Designing a small helical binder for an Aeromonas nucleotidyltransferase domain

How can a strongly positive protein recognize a surface that is partly acidic and partly oily? The site on this target, a nucleotidyltransferase domain-containing protein from Aeromonas, combines acidic loops, hydrophobic side chains and exposed backbone. Opposite charges attract, but polar groups give up water when buried, and oily groups need a close fit.

The target sequence, possibly one domain of the protein, is: MPNIPEFACVFIDKLTLISPPPSAIWLMGSYANNRNNSNSDVDLLIFGSEAFLSALEPQVSKPHKIDCLVVFNDVDFRDPWQDKRGSLKEWQWRLESERVSKYKGTSFTEGNDEDGAYIVERTEHAILIWPPCPHR

The starting design, an arginine-rich minibinder of 81 residues with three helices, is: QLLRLMRRLRRIVRDFDFNEREMRRFRRLFRLARRILRARKGGKPFSNKHYRRAVRVFERRLYRFRRRVVRRERRRRRRRR

Co-folded model of the target and the binder:
Amino acid sequence: MPNIPEFACVFIDKLTLISPPPSAIWLMGSYANNRNNSNSDVDLLIFGSEAFLSALEPQVSKPHKIDCLVVFNDVDFRDPWQDKRGSLKEWQWRLESERVSKYKGTSFTEGNDEDGAYIVERTEHAILIWPPCPHR
Amino acid sequence: QLLRLMRRLRRIVRDFDFNEREMRRFRRLFRLARRILRARKGGKPFSNKHYRRAVRVFERRLYRFRRRVVRRERRRRRRRR
């Protein structure tokens, strides 16, 4: 189980209590790839139904320092609180094992010179954090 | 936010005659804004942290560009004779 902040654990518990509940919650981004720091957002990819997605926004406030994307038809996703949507096909999302997936991550980096600014892509992994790993 | 900053950039284009260097800097700024928008709205996993950082960088560079253009215009007005 990756070490994530308590506020994110509390938020994940709230997600699992929504009716209907999500089917899976994946940790991705810096926390899943050992690049997190004190300023990092917790990045969650949540698999659920359209009913889960519709229930989430009115029942749960937009969280501080947590980025959520809800996959509502196995491939297409959106942010419940912001105008952000897309497709896992664009991420080249693929299962590597029962609890690890790979995808093409995207980040912003500022170069060393005055005008250097880059959108950078690299292969990253996501870790299944809910449902929890079975005992042993 | 980014759309507001892009409007400010467009106003600078309307208010000043750019030299060749300034035109190149303007094009780079505009391209950066378009890349940020594309990454934000495309299907790429571009987190809110990276978006906010990218917008801050754009804003900082926009400010610097505006200051340079304004300073050059003031020097040009002083050198009329």
């Amino acid at each position: 189980m990756p070490n994530i902040p308590e506020f994110a654990c509390v938020f994940i518990d709230k997600l699992t209590l929504i009716s209907p509940p999500p089917s899976a919650i994946w940790l991705m981004g810096s926390y899943a790839n050992n690049r997190n720091n004190s300023n990092s957002d917790v990045d969650l990819l949540i698999f659920g139904s359209e009913a889960f997605l519709s229930a989430l926004e009115p029942q749960v406030s937009k969280p501080h320092k947590i980025d959520c994307l809800v996959v509502f038809n196995d491939v297409d996703f959106r942010d419940p609180w912001q105008d952000k949507r897309g497709s896992l096909k664009e991420w080249q999302w693929r299962l590597e094992s029962e609890r690890v997936s790979k995808y093409k991550g995207t980040s912003f980096t500022e170069g060393n010179d005055e005008d250097g600014a880059y959108i950078v892509e690299r292969t990253e992994h996501a870790i299944l954090i809910w449902p929890p790993c079975p005992h042993r | 936010q980014l759309l507001r900053l892009m409007r400010r950039l467009r106003r600078i284009v309307r208010d000043f005659d750019f030299n060749e260097r300034e035109m190149r800097r303007f094009r780079r700024l505009f391209r950066l804004a378009r890349r940020i928008l594309r990454a934000r709205k495309g299907g790429k996993p571009f987190s809110n942290k990276h978006y906010r950082r990218a917008v801050r960088v754009f804003e900082r560079r926009l400010y610097r560009f505006r200051r340079r253009v304004v300073r050059r215009e003031r020097r040009r007005r002083r050198r009329r004779r």

Nothing here is measured in the laboratory; all structures and effects on binding are predicted by computation. Each trial changes the template, meaning the best binder so far, and is compared with it.

1. What happens on changing arginine 25 to methionine and lysine 49 to tryptophan? The arginine, in helix 2, forms a salt bridge with the target's Glu114, while the lysine, in helix 3, only grazes the region around its Asp41. The pair is predicted to be harmless but no real gain, so the template stays. Met25 finds no lasting partner, and the binder's Arg68 also loses its bridge. Trp49 rests against the target's Asp41 and hydrogen-bonds to its Asn39 backbone. Gains and losses may cancel, or these bridges may matter little.

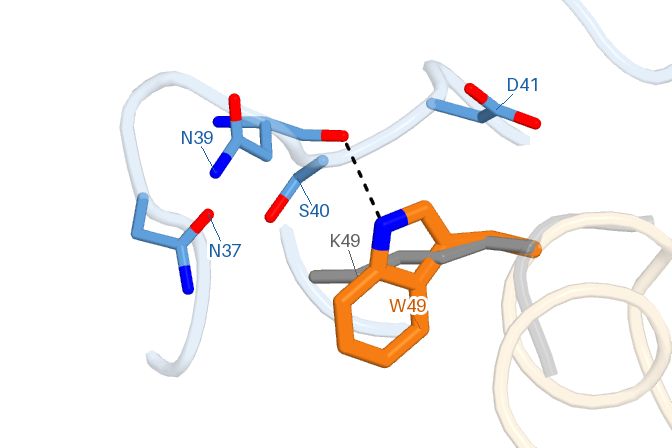
Lysine 49 to tryptophan beside the target's Asn39 and Asp41, with the old side chain gray, the new one orange and target residues blue. Only one of the repeated predictions is pictured each time, with dashes for its possible hydrogen bonds; a bond that most other predictions lack is treated as absent in the text.

2. How does the design respond to histidine 50 to methionine and arginine 60 to asparagine, both in helix 3? The histidine lies against the target's Ser107 and Phe108 and hydrogen-bonds to the Phe108 backbone; the arginine pairs with its Glu110. The variant scores below the template and is dropped. It has no reliable placement on the target. Methionine is a poor hydrogen bonder and asparagine is uncharged, so either change could be responsible.

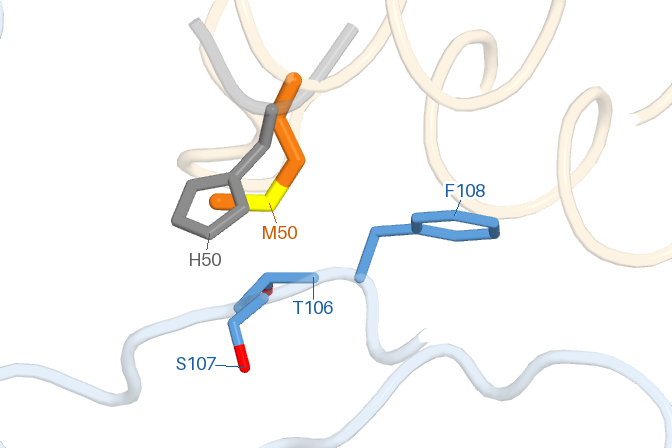
Histidine 50 to methionine, with the target's Thr106, Ser107 and Phe108.

3. Next come leucine 32 to tyrosine and phenylalanine 46 to tyrosine: what do they do? The leucine, in helix 2, touches the target's Ala117. The phenylalanine, in the loop between helices 2 and 3, sits among the target's Thr106, Ser107, Phe108 and Ile119. Predicted affinity falls, and the template stands. The bound arrangement is uncertain, but extra bulk or a buried hydroxyl may suit this largely nonpolar patch poorly.

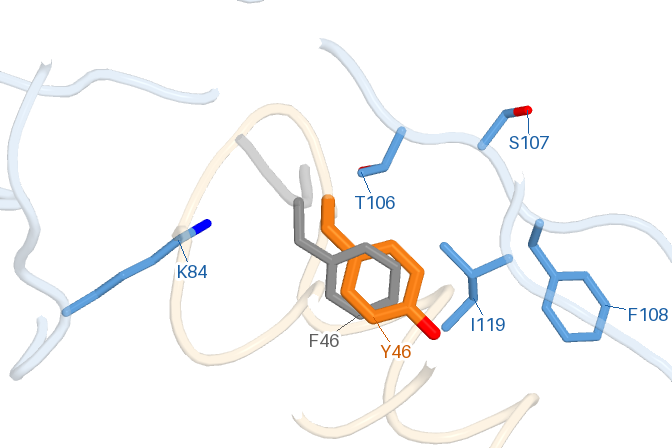
Phenylalanine 46 to tyrosine, with the target's Lys84, Phe108 and Ile119.

4. What follows from arginine 4 to glycine, arginine 28 to asparagine, arginine 35 to aspartate and histidine 50 to aspartate? Arg4, in helix 1, has no stable contact. In helix 2, Arg28 bridges to the target's Asp115 and Arg35 skims its Ala117 and Ile119, while His50 bonds to the target's Phe108 backbone. Computed binding goes up, and all four changes enter the template. Asp50 preserves the histidine's contacts, Asn28 and Asp35 touch the target only lightly, and Gly4 stays clear. Reducing the binder's crowded positive charge may help, though no single change can take the credit.

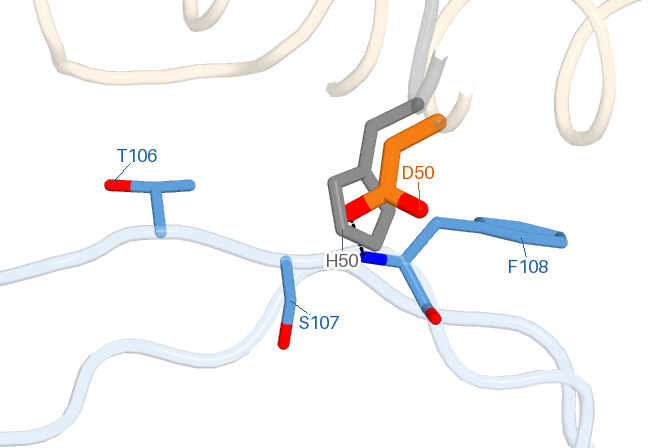
Histidine 50 to aspartate, with the target's Thr106, Ser107 and Phe108.

5. How does the loop take lysine 44 to leucine and phenylalanine 46 to isoleucine? The lysine pairs with the target's Glu121, and the phenylalanine covers the patch around its Phe108 and Ile119. This design is superior by the score and becomes the template. Leu44 lies along the target's Lys104, Thr106 and Glu121, while Ile46 makes a narrower contact, with its Ile119. The binder's Arg61 also gains bonds to the target's backbone at Glu110 and Gly111. Aliphatic side chains may seat the loop more comfortably, but the two changes are not tested apart.

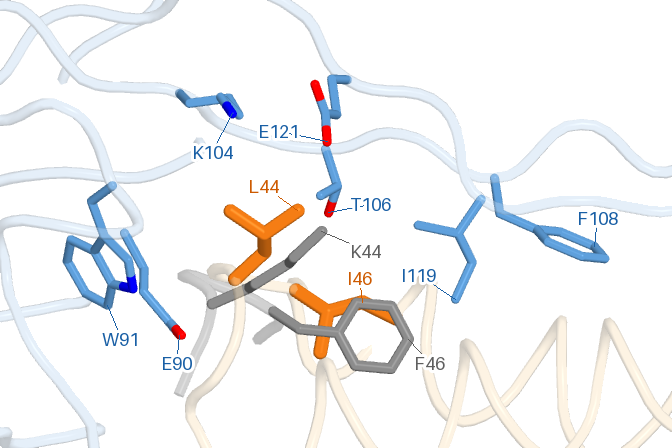
Phenylalanine 46 to isoleucine and lysine 44 to leucine, with the target's Lys104, Thr106, Ile119 and Glu121.

6. What does glycine 42 to leucine do on its own? The glycine, at the end of helix 2, hydrogen-bonds through its backbone to the target's Trp91. The change is predicted to be helpful and is carried forward. Leu42 merely brushes the target near Ser87 and Glu90. Elsewhere, the binder's Arg38 gains a bridge to the target's Glu121, and its Arg40 bonds to the target's Asp83 backbone. Since leucine favors a helix more than glycine does, the benefit may come from steadying the helix end and its neighbors.

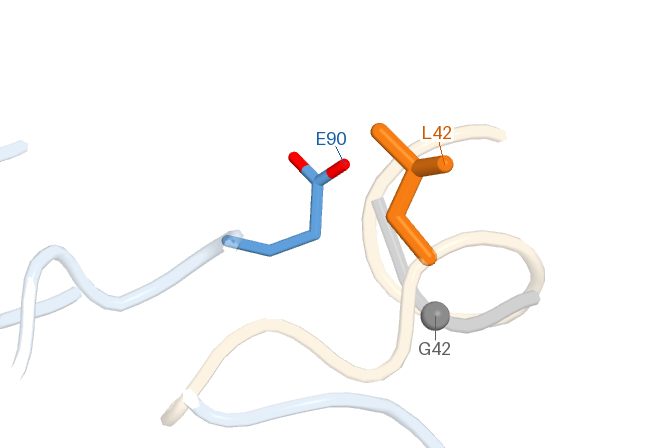
Glycine 42 to leucine near the target's Glu90, with the old binder laid onto the new pose.

7. Consider arginine 40 to valine, isoleucine 46 to methionine, asparagine 48 to proline and arginine 61 to asparagine: what is their combined effect? Arg40 bonds to the target's Asp83 backbone, Ile46 now contacts its Lys84 and Thr106, and Asn48, early in helix 3, bonds to its Asp67. Arg61, farther along, engages the target's loop from Glu110 to Asp113. The result is inferior by the score, and the template is retained. Val40 loses contact, Met46 keeps only the backbone bond to Lys84, Pro48 touches Asp67 without bonding, and Asn61 leaves its former partners. The lost hydrogen bonds offer a plausible, shared explanation.

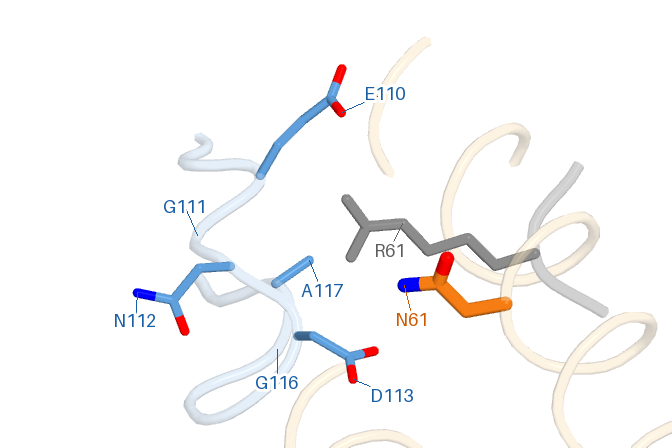
Arginine 61 to asparagine, with the target's Glu110, Gly111, Asn112 and Asp113.

8. How does helix 2 fare with arginine 25 to phenylalanine and isoleucine 36 to phenylalanine? The arginine bridges to the target's Glu114, and the isoleucine meets its Ile119. Computed binding goes down sharply, so neither is kept. Phe25 lies against the target's Asp113 and Phe36 reaches both its Phe108 and Ile119, but the binder's Asp35, Arg38 and Arg40 lose contacts. Because trial 1 tolerates losing the same bridge, ring bulk is the likelier problem, perhaps wedging the helix out of position.

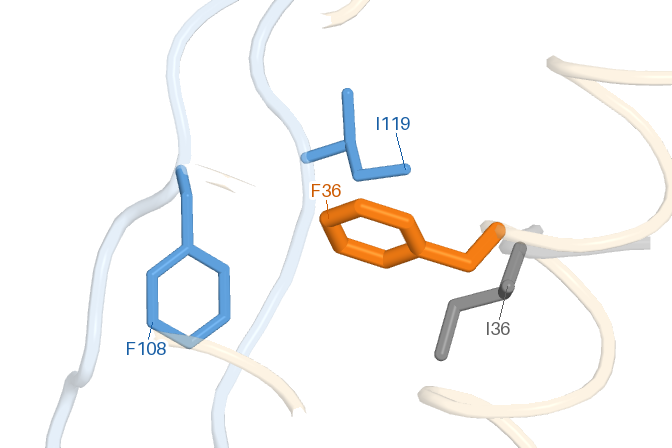
Isoleucine 36 to phenylalanine, with the target's Phe108 and Ile119.

9. What comes of arginine 25 to tyrosine, leucine 32 to glutamate, aspartate 35 to glutamate and isoleucine 46 to glutamate? In that order, the old residues contact the target's Glu114, its Phe108 and Ala117, its Ile119, and its Lys84 and Thr106. The variant scores far below the template and is discarded. No trustworthy bound structure emerges. A reasonable inference is that charges at binder positions 32 and 46 are costly to bury where hydrocarbon side chains had been.

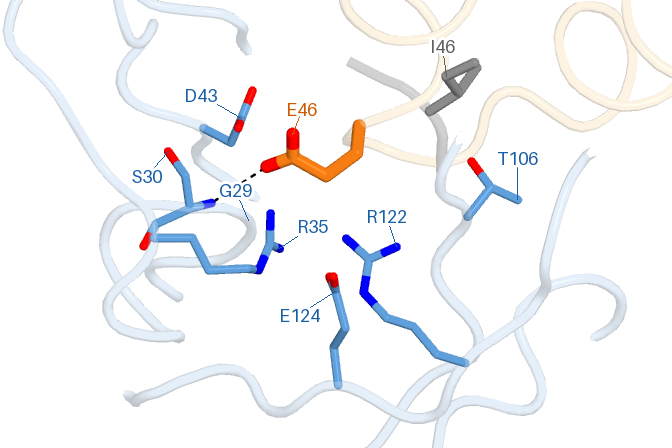
Isoleucine 46 to glutamate, with the target's Arg35, Asp43, Thr106 and Arg122.

10. Where do arginine 31 to lysine, leucine 42 to tyrosine, proline 45 to tryptophan and arginine 68 to glutamine lead? Arg31, in helix 2, leans on the target's Tyr118, Leu42 is just within reach of its Glu90, and Arg68, in helix 3, pairs with its Asp113. The loop's Pro45 nestles among the target's Trp91, Tyr103, Gly105 and Thr106. Predicted affinity falls steeply, leaving the template as it is. Lys31 and Gln68 lose their partners, and Tyr42 hardly touches. Trp45 reaches farther, to the target's Met28 and Asp43, while nearby binder residues lose contacts. The larger ring may distort a loop that proline holds in shape, though the other changes could contribute.

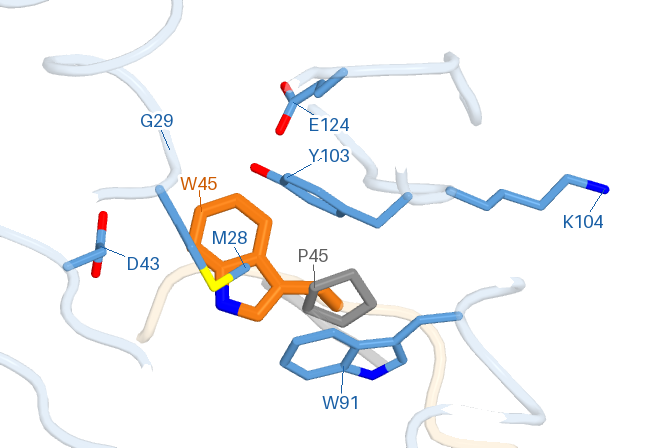
Proline 45 to tryptophan, with the target's Met28, Asp43, Trp91 and Tyr103.

11. What is the effect of arginine 24 to glutamine alone? This helix 2 arginine has only a glancing contact with the target's Glu114. The change is predicted to be harmful and is not adopted. Gln24 has no consistent partner, and the binder's Ile36 and Arg40 lose contacts while its Arg61 gains some. Positive charge probably attracts the target's acidic loop even without a close salt bridge.

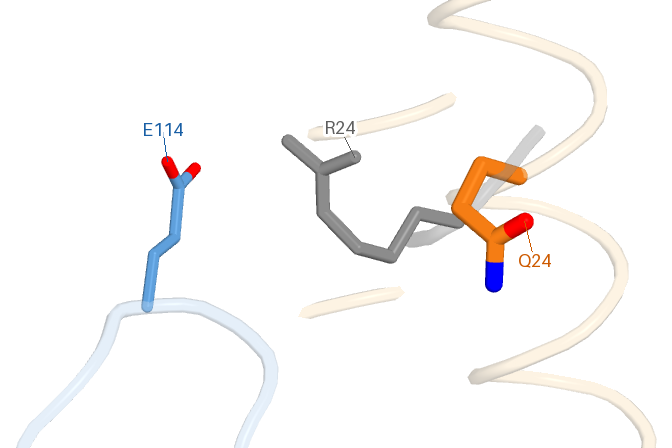
Arginine 24 to glutamine near the target's Glu114.

12. How do leucine 44 to threonine and alanine 54 to asparagine compare with the template? The leucine rests on the target's Thr106, and the alanine, in helix 3, faces its Phe108. The pair is greatly inferior by the score and is set aside. Its position on the target cannot be predicted with confidence. Threonine offers less oily surface, and asparagine may be too large for the space beside the aromatic ring; either could matter.

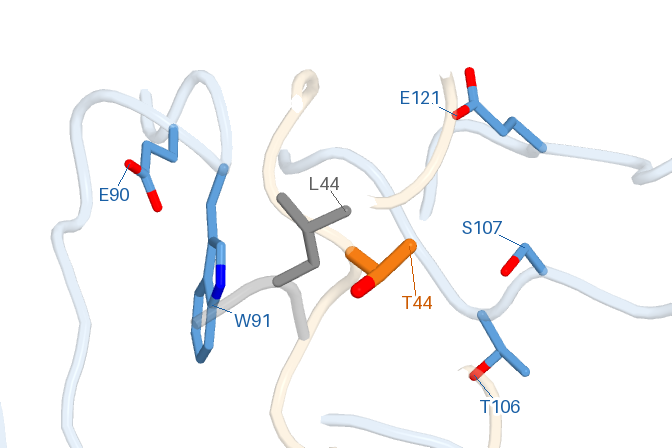
Leucine 44 to threonine, with the target's Glu90, Trp91, Thr106 and Glu121.

13. What about arginine 24 to proline together with arginine 25 to glycine? The first sits near the target's Glu114, and the second bridges to it. Computed binding goes down a long way, and the template holds. Pro24 is out of contact, Gly25 scarcely reaches Glu114, and the binder's Ile36 leaves the target's Ile119. Both replacements remove positive charge and tend to weaken helices, so they may also unsettle helix 2.

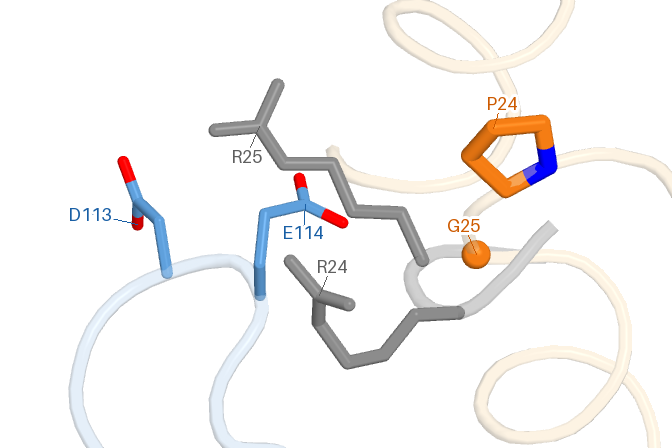
Arginine 25 to glycine and arginine 24 to proline, with the target's Asp113 and Glu114.

14. How does the score move with asparagine 28 to aspartate and aspartate 35 to alanine? The asparagine now bonds to the target's Glu114 backbone and touches its Gly116; the aspartate lies against its Ile119. The design scores well below the template, a large loss, and is abandoned. Ala35 still meets Ile119, but Asp28 has only faint contact with the target's Glu114 and Asp115. Repulsion from these acids, along with the loss of a hydrogen-bond donor, is a likely cause, although the alanine may share the blame.

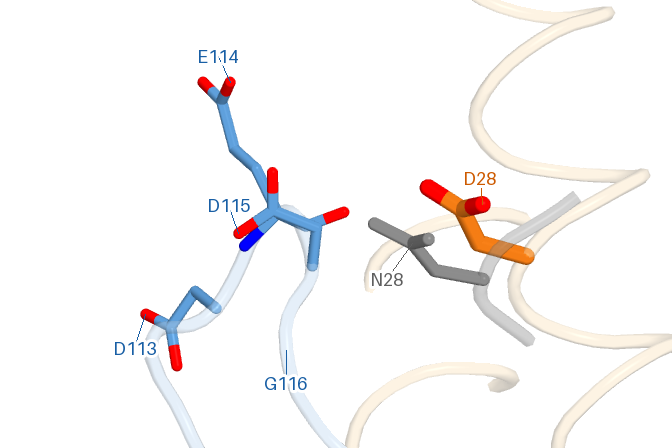
Asparagine 28 to aspartate, with the target's Asp113, Glu114, Asp115 and Gly116.

15. What results from serine 47 to valine and aspartate 50 to leucine? The loop serine lightly touches the target's Asp43 and Asp67, while the aspartate contacts its Phe108 and bonds to that residue's backbone. The pair is predicted to be very harmful and goes no further. Val47 makes no lasting contact, and Leu50 lies on the target's Ser107 and Phe108 without the hydrogen bond. Alongside trial 2, this suggests that position 50 needs a polar side chain, though neither trial isolates it.

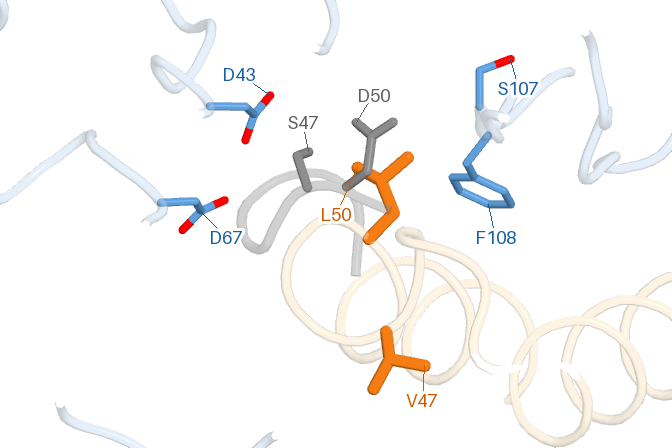
Aspartate 50 to leucine and serine 47 to valine, with the target's Asp43, Asp67, Ser107 and Phe108.

16. What do alanine 33 to glycine and arginine 80 to proline bring? Neither the alanine, in helix 2, nor the arginine, in the binder's tail, has a persistent target contact. Predicted affinity rises, and both changes join the template. The new residues also stay off the target, while the binder's Arg40 loses its backbone bond and sits near the like charge of the target's Lys84. The contacts do not explain this gain.

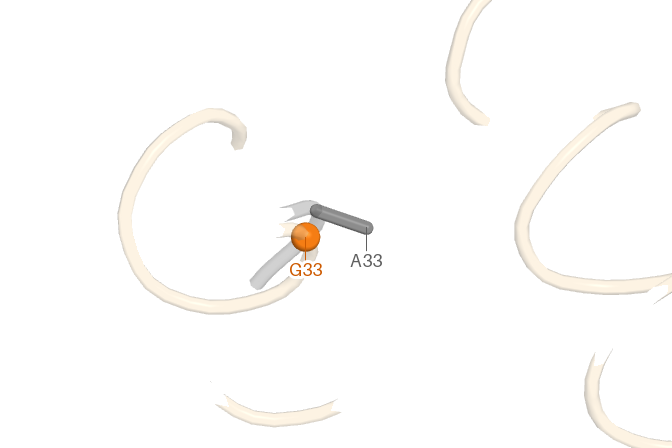
Alanine 33 to glycine, with no target residue close enough to be drawn.

17. How does helix 3 respond to valine 55 to isoleucine and arginine 68 to lysine? The valine has no regular target partner, and the arginine bridges to the target's Glu114. Computed binding stays about level, so the template is unchanged. Neither new residue keeps a contact. As in trial 1, this particular bridge seems dispensable.

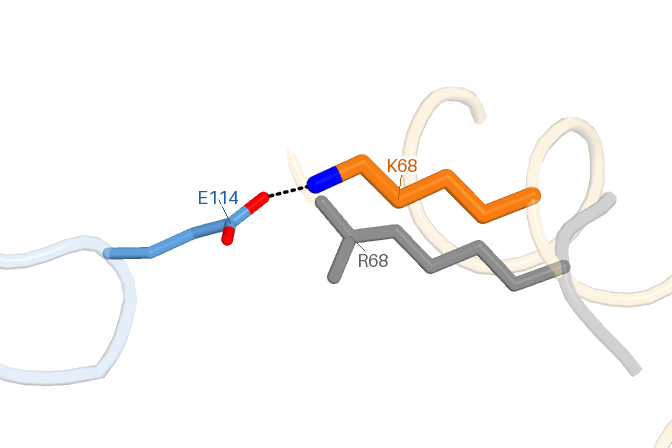
Arginine 68 to lysine, with the target's Glu114.

18. What happens with asparagine 48 to lysine and alanine 54 to serine? The asparagine bonds to the target's Asp67 and Lys84, and the alanine touches its Phe108. The variant scores about the same as the template and does not replace it. Lys48 bridges to Asp67 and bonds to the target's Gln82, but approaches its positive Lys62, which may offset the gain. Ser54 keeps the Phe108 contact, suggesting that small size matters here more than strict hydrophobicity.

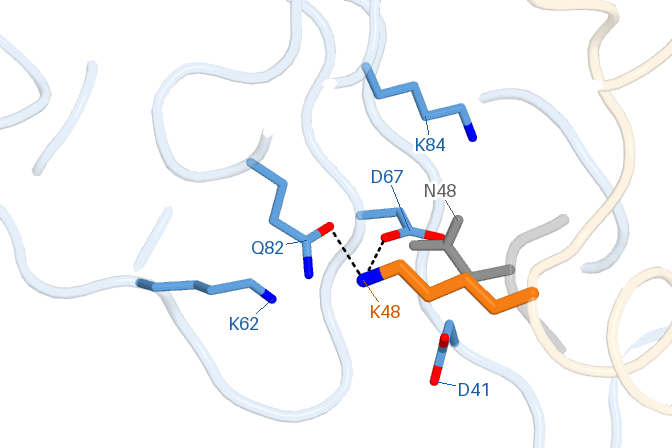
Asparagine 48 to lysine, with the target's Lys62, Asp67, Gln82 and Lys84.

The best design is therefore the one from trial 16, which also carries the changes from trials 4, 5 and 6. It scores far above the start, and its interface is predicted with confidence.

Its sequence is: QLLGLMRRLRRIVRDFDFNEREMRRFRNLFRLGRDILRARKLGLPISNKDYRRAVRVFERRLYRFRRRVVRRERRRRRRPR

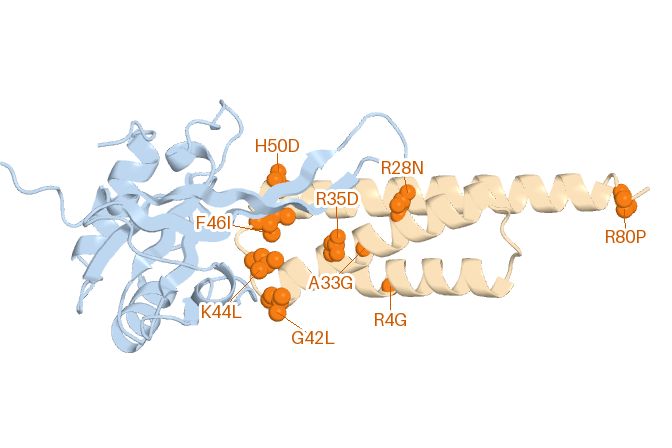
The whole final complex, with the target pale blue, the binder pale orange and side chains that differ from the start as orange spheres.

What does this target want from a binder? The predictions favor a close, mostly aliphatic fit over its strands, with the binder's Leu32, Ile36, Ala54 and Val57 around the target's Phe108, Ala117 and Ile119, and a small side chain at position 54. In the binder's loop, they favor Leu44, Pro45 and Ile46 over the target's Thr106, with the proline against its Trp91 and Tyr103 and the binder's Leu42 ending the preceding helix.

Around this core, the predictions favor hydrogen-bonding side chains at binder position 50, for the target's Phe108 backbone, and position 48, for its Asp67. Facing the acidic loop, they favor Arg24, a neutral Asn28 and probably Arg61, while the bridges from the binder's Arg25 and Arg68 appear less essential. They disfavor larger rings in the snug core, buried charges at positions 32 and 46, an acid at 28, an oily residue at 50 and helix breakers at 24 and 25. Most of these preferences are inferred from changes made together, and whether any of these designs really binds remains unknown.